Client: The target is large ribosomal subunit protein bL17 from Mycoplasmatota.

Target sequence: MANPKQLFRRNSEWWNHVERSLVTDVIIHSEITTTLERAKRIKSKIDKMIALGKINTLSSRRQAIKYLINKPSKDPKKDAVQYLFSVVAPKYKDRNGGYTRIIKVANRKGDNAKMAIIQLV

Starting minibinder: DRDFREASRLITRKHRQSVRNSRAERGSLEQLRLINEEFIENMRDVIKLYIEDIRQGRPGGRERERERERERERDHHHH

Co-folded model of the target and the binder:
């Protein structure tokens, strides 16, 4: 029988990776469609990433490098971190928070899940 | 500096993983070139920020110098 603490820890890491991937996708593509529950959970994490990009210090960049998934952006020469710091964050220099919106959409037919679009404003 | 070392380590690890993945997928030479270019640009950005921190006299640097002075005083025999 598996060690309960080990199983619980693996599930937590798995969920953290899922959330990191979703946040990365919103940064790169400006929006995603996902479940309403997931959209609500990642909204604050996206806001935090954009705030780190606006600060643009060694510490803020280290935190973003650790959190974001290593994948290319719309610009094949820029990964997600470079895109955050050079493209996304500068757009919001005059705004203090509230960088995303959630739009409820039709439930998914297969499992009737509540779905939403989360997008950069 | 701790932030510089950690950021550099993370960038290098991600680069090694990207190269490894590209070889496993039999990725093109163009794919490898882009992976290397991304690595160089990430390191350049981190180095630039580190140099700026040094030039601005970041408070952590001064605290380390003062801490070293206190350690020398503690070990020194004045009497």
């Amino acid at each position: 029988m598996a060690n309960p603490k080990q199983l619980f820890r693996r599930n937590s890491e798995w969920w953290n990776h899922v959330e990191r991937s979703l946040v990365t996708d919103v940064i790169i593509h400006s929006e995603i469609t996902t479940t309403l529950e997931r959209a609500k959970r990642i909204k604050s994490k996206i806001d935090k990433m954009i705030a780190l990009g606006k600060i643009n210090t060694l510490s803020s960049r280290r935190q973003a490098i650790k959190y974001l998934i290593n994948k290319p952006s719309k610009d094949p020469k820029k990964d997600a971190v470079q895109y955050l710091f050079s493209v996304v964050a500068p757009k919001y220099k005059d705004r203090n928070g509230g960088y995303t919106r959630i739009i409820k959409v039709a439930n998914r037919k297969g499992d009737n899940a509540k779905m939403a679009i989360i997008q950069l404003v | 500096d701790r932030d510089f070392r950690e950021a550099s380590r993370l960038i290098t690890r991600k680069h090694r993983q990207s190269v490894r993945n590209s070889r496993a997928e039999r990725g093109s030479l163009e794919q490898l070139r882009l992976i290397n270019e991304e690595f160089i640009e990430n390191m350049r950005d981190v180095i630039k920020l580190y140099i700026e921190d040094i030039r601005q006299g970041r408070p952590g640097g001064r605290e380390r110098e003062r801490e070293r002075e206190r350690e020398r005083e503690r070990d020194h025999h004045h009497h």

Consultant: Every structure and change in binding discussed here is a computational prediction, unconfirmed by measurement.

Client: With the starting design as the reference, suppose it acquires D53W. Which way does binding move?

Consultant: Sharply downward, most likely. D53, on the binder's second helix, only grazes target L58, and with tryptophan there is no reliable bound arrangement. The large ring may not fit, though that faint contact explains little.

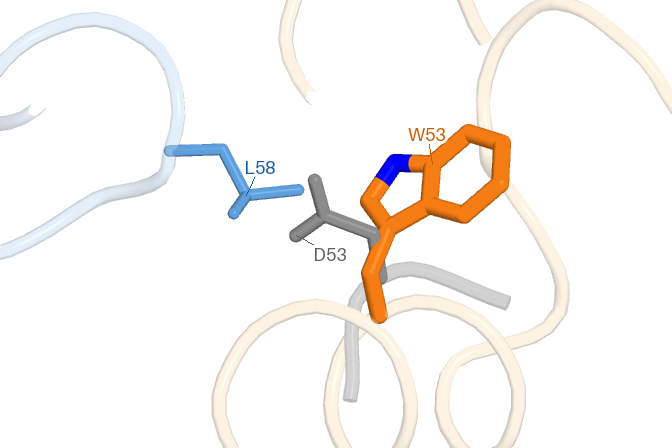
D53W beside target L58, with the old side chain gray, the new one orange and target residues blue. Each close-up shows one of several predicted models, with close polar atoms joined by dashes; some don't hold up in repeat predictions, and the text doesn't count them.

Client: Is the L49Y mutant better, worse or a tie?

Consultant: Far worse, by prediction. Binder L49, also on helix 2, rests against target L58 and R61, whereas the mutant finds no convincing position. A long aromatic side chain is probably too bulky here.

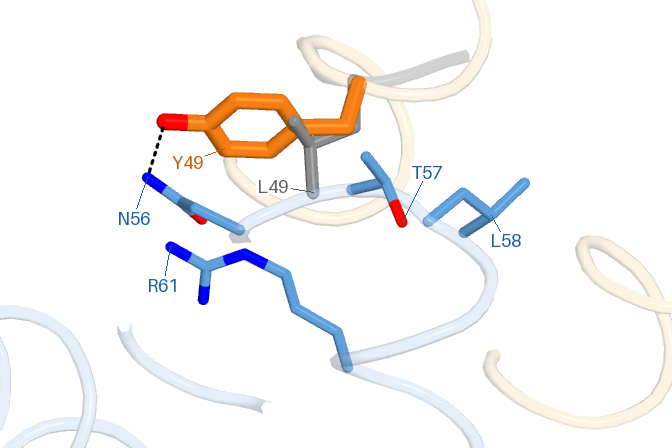
L49Y with target N56, T57, L58 and R61.

Client: How would E41A change the interaction?

Consultant: It is predicted to strengthen it. Glutamate and alanine at this helix 2 position both just brush target Q82, so the contacts don't explain the gain. Shedding bulk or charge beside the target's surface may help. This mutant becomes the reference.

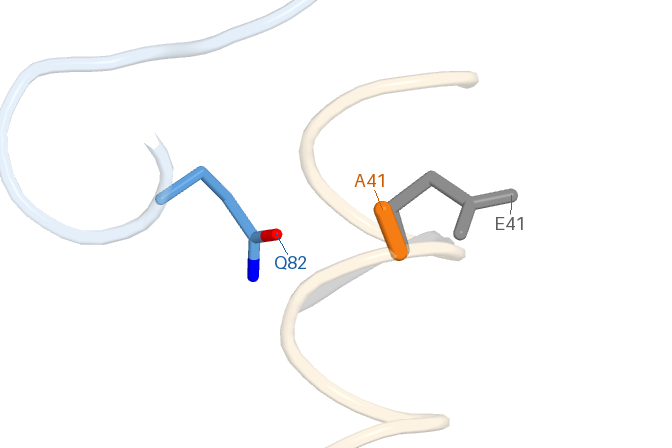
E41A beside target Q82.

Client: If the reference takes on L49T, where does binding go?

Consultant: Downward, most likely. Threonine keeps leucine's contacts with target T57 and L58, and hydrogen-bonds to R61 instead of packing against it. Binder D53 gains a hydrogen bond to the L58 backbone, but binder L34 leaves target P76, binder N42 loses its hydrogen bond to target Q82, and binder D45 stops packing against R61. The new polar contacts apparently cannot replace leucine's fit.

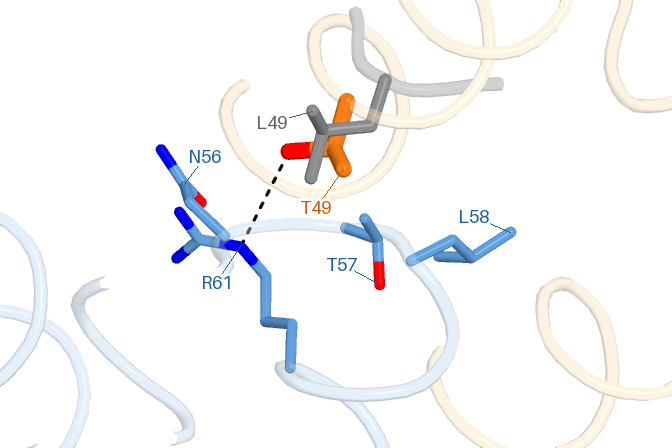
L49T with target N56, T57, L58 and R61.

Client: How would you tag L10K: better, worse or tie?

Consultant: Predicted to be much worse. Binder L10, on helix 1, lies against target I65 and K66, and no dependable complex emerges with lysine. It presumably spoils a hydrophobic contact while bringing a positive charge next to K66.

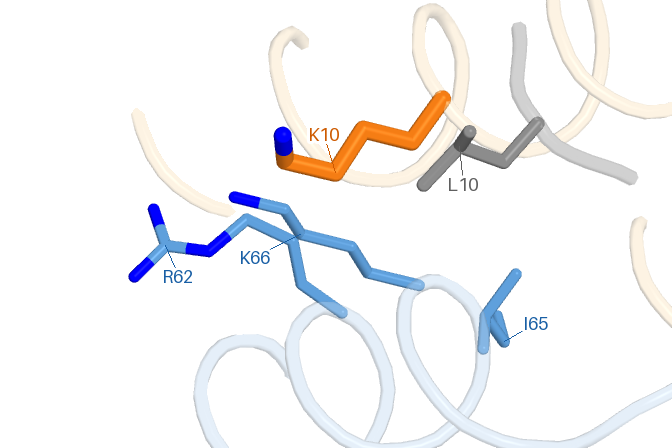
L10K with target R62, I65 and K66.

Client: What would D3W do to the interaction?

Consultant: It is expected to weaken it greatly. Binder D3, early in helix 1, touches target L58 and S59 and forms a salt bridge with R62. Tryptophan cannot supply that charge pairing, which, along with its size, may be why the mutant has no settled placement.

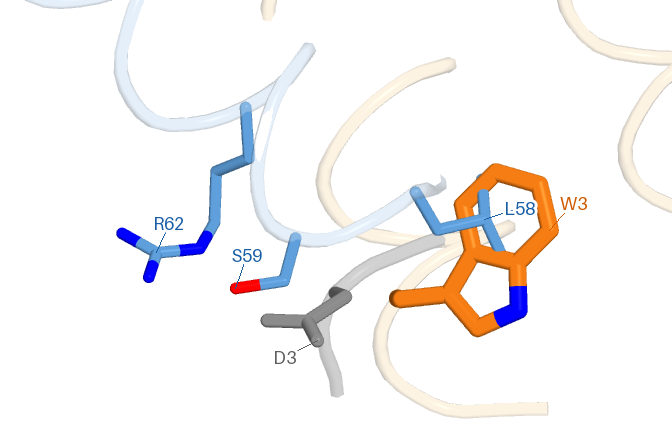
D3W laid onto the earlier design's pose, with target L58, S59 and R62.

Client: Imagine the reference with A7Y. Does binding rise or fall?

Consultant: It most likely falls steeply. Binder A7, on helix 1, sits against target R62, and the tyrosine version has no well-defined docking. Space that suits a methyl group probably cannot hold a ring.

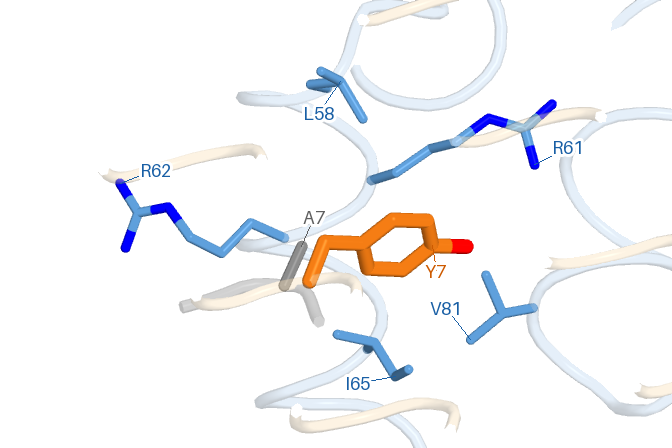
A7Y with target L58, R61, R62, I65 and V81.

Client: Better, worse or tie for A41Y?

Consultant: Worse, as modelled. Where the binder's alanine hardly reaches target Q82, tyrosine leans on target K77 and makes a backbone hydrogen bond to Q82. Extra contacts need not mean a better design, and bulk here seems to cost more than they return.

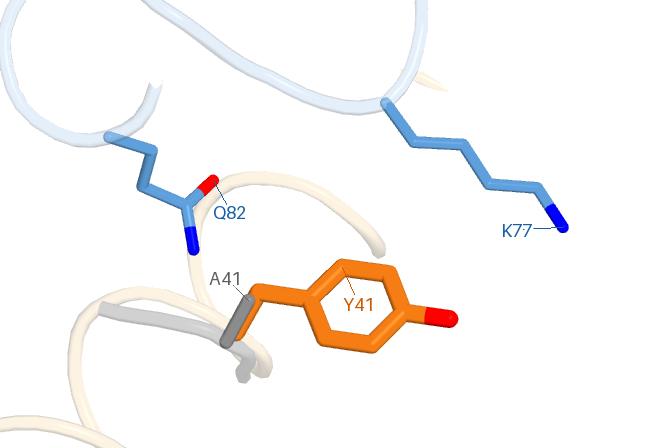
A41Y with target K77 and Q82.

Client: How would L49D affect the interaction?

Consultant: It is predicted to weaken it. The binder adopts a different pose, exchanging leucine's packing against target T57, L58 and R61 for an aspartate salt bridge to target R101 and contact with V121. A charged group is plausibly unwelcome against L58.

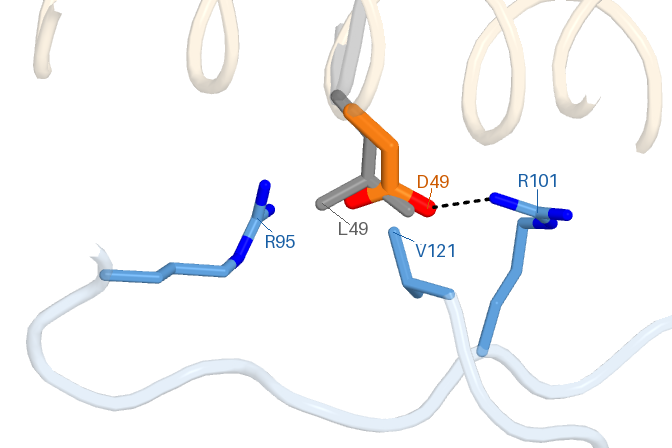
L49D with the old binder laid onto the new pose, showing target R95, R101 and V121.

Client: If the reference acquires D1E, which way does binding move?

Consultant: Far downward, in the prediction. D1, in the loop at the binder's start, only skims target L58, and glutamate makes no consistent contact. The contacts don't account for so large a loss.

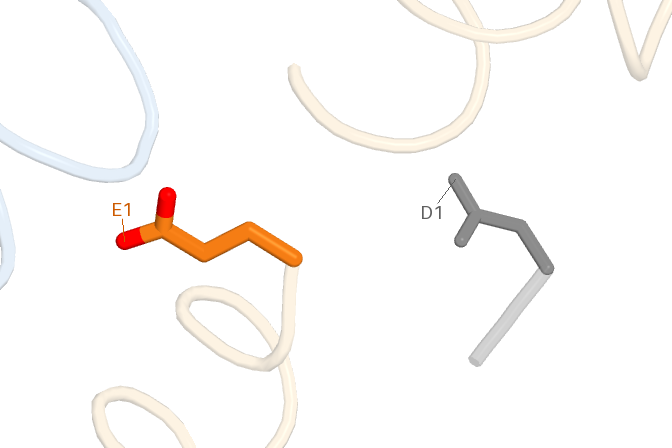
D1E with the old binder laid onto the new pose and no target residue close enough to draw.

Client: Which tag fits V46I: better, worse or tie?

Consultant: A predicted tie. Binder V46, on helix 2, lightly touches target L58, R61 and I65, while isoleucine rests more fully on L58. The extra carbon seems tolerated without benefit, so the reference keeps valine.

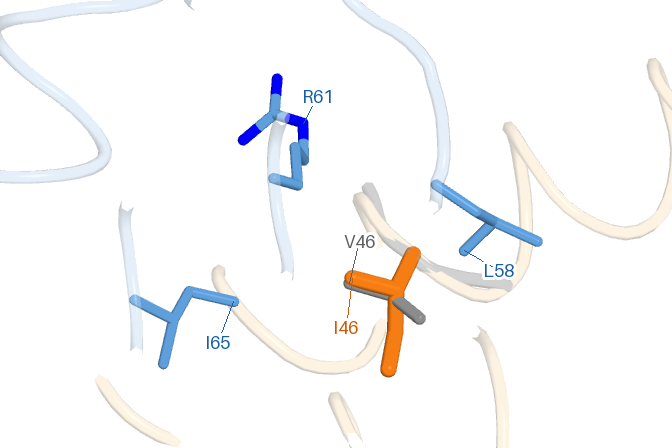
V46I with target L58, R61 and I65.

Client: How would E38R change the interaction?

Consultant: It is predicted to strengthen it greatly. Binder E38, on helix 2, lies against target D79, putting like charges together. Arginine packs along the target loop at K77, K78 and D79 and hydrogen-bonds to the backbone of P76. Relieving the repulsion and engaging this loop probably outweigh the loss of binder F4's contact with target L58 and binder K14's packing against target I65. The reference is now E38R/E41A.

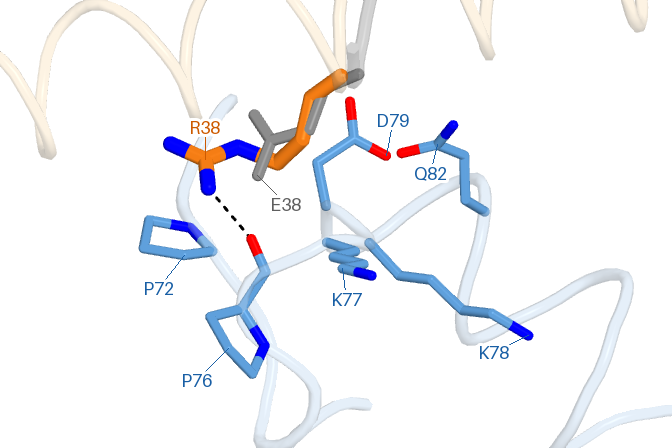
E38R with target P72, P76, K77, K78, D79 and Q82.

Client: Suppose we add A7K. Where does binding go?

Consultant: A long way down, most likely. The binder's alanine fits against target R62, while lysine leaves no trustworthy bound pose. Charge repulsion may contribute, but size is the likelier problem shared with tyrosine.

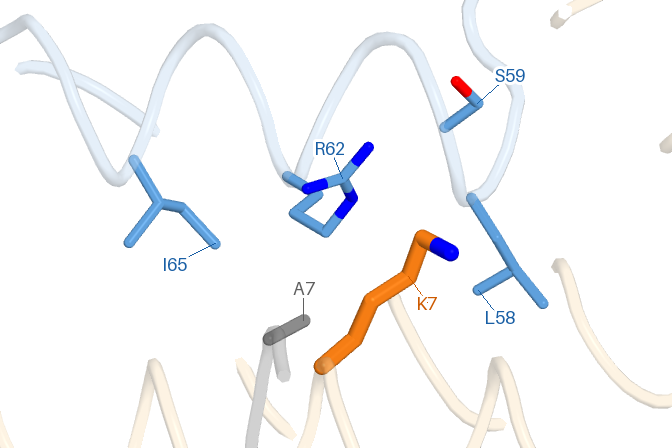
A7K with target L58, S59, R62 and I65.

Client: Is L34V better, worse or level?

Consultant: Computed to be worse. Binder L34, on helix 2, packs against target P76, which valine scarcely reaches. Binder K14 regains its packing with target I65, but that apparently does not make up for the shorter side chain.

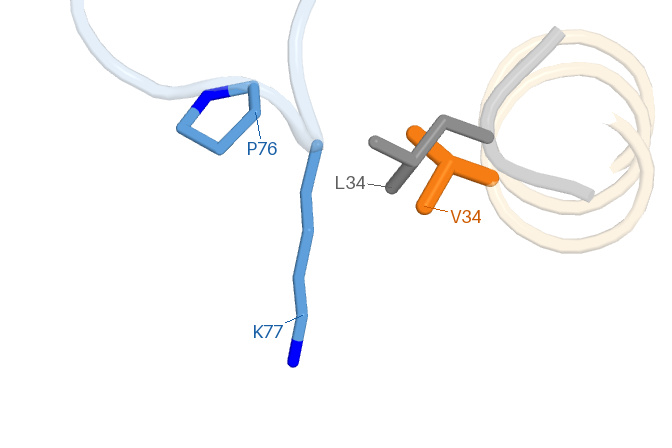
L34V with target P76 and K77.

Client: What would the D45L mutation do to the interaction?

Consultant: It is expected to leave it about the same. On helix 2, the binder trades a salt bridge with target R61 for packing against that residue. Binder R38 gains a backbone hydrogen bond to target Q82, while binder L49 loses contact with R61. These changes may cancel out, and the reference keeps aspartate.

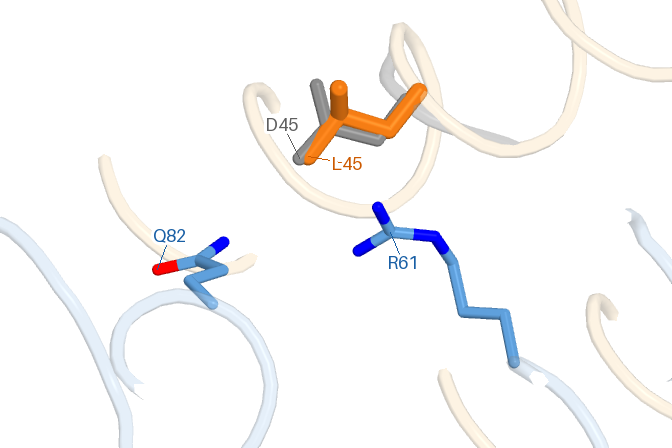
D45L with target R61 and Q82.

Client: If the reference acquires A41G, which direction does binding take?

Consultant: Upward, most likely. Glycine, like alanine, hardly meets target Q82, but contacts appear elsewhere: binder F4 with target L58, binder K14 with target I65, and a backbone hydrogen bond from binder R38 to Q82. Glycine usually destabilizes helices, yet removing the side chain may let this one settle better against the target. This mutant becomes the reference.

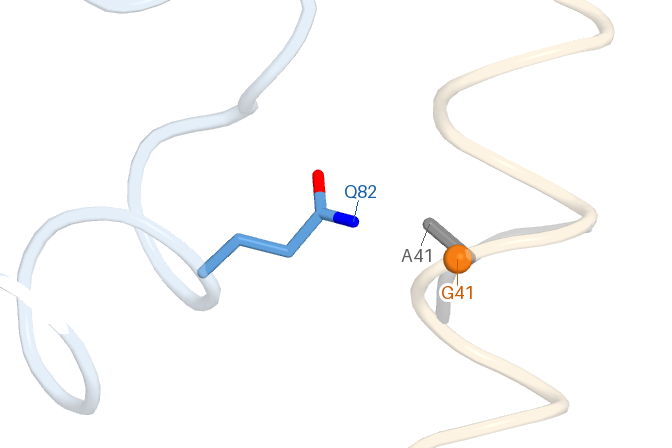
A41G beside target Q82.

Client: Which design is best overall?

Consultant: The one carrying E38R/E41G relative to the start, which is predicted to bind far better, with a well-defined interface.

Its sequence: DRDFREASRLITRKHRQSVRNSRAERGSLEQLRLINERFIGNMRDVIKLYIEDIRQGRPGGRERERERERERERDHHHH

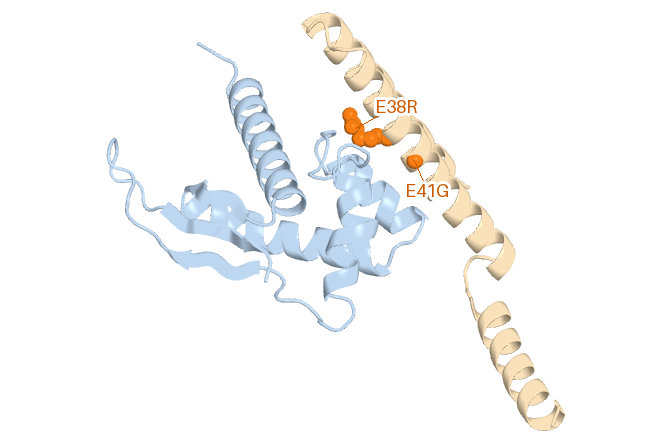
The whole final complex, with the target pale blue, the binder pale orange and the changes from the start, E38R/E41G, as orange spheres.

Client: So what does this target want from a binder?

Consultant: The predictions favor two helices covering target L58 and I65 with hydrophobic side chains: binder F4, L49 and Y50 on L58, and binder L10 and I11 on I65. Leucine is preferred to every alternative tried at binder positions 10 and 49, and at 34, where it reaches target P76.

Around that core they favor complementary polar groups, notably binder D3 against target R62 and binder R38 along the target's P76 to D79 loop. Binder K14 hydrogen-bonds to the target backbone at I65 and L68, binder S18 to target N70 and binder N42 to target D79, though no mutant tests these. Binder position 45 accepts aspartate or leucine, and 46 valine or isoleucine.

They also favor keeping binder positions 7 and 41 small, with alanine and glycine respectively. They disfavor large aromatics at binder positions 3, 7, 41, 49 and 53, charges replacing the leucines at 10 and 49, an acid at 38 facing target D79 and, for unclear reasons, glutamate at the binder's first position.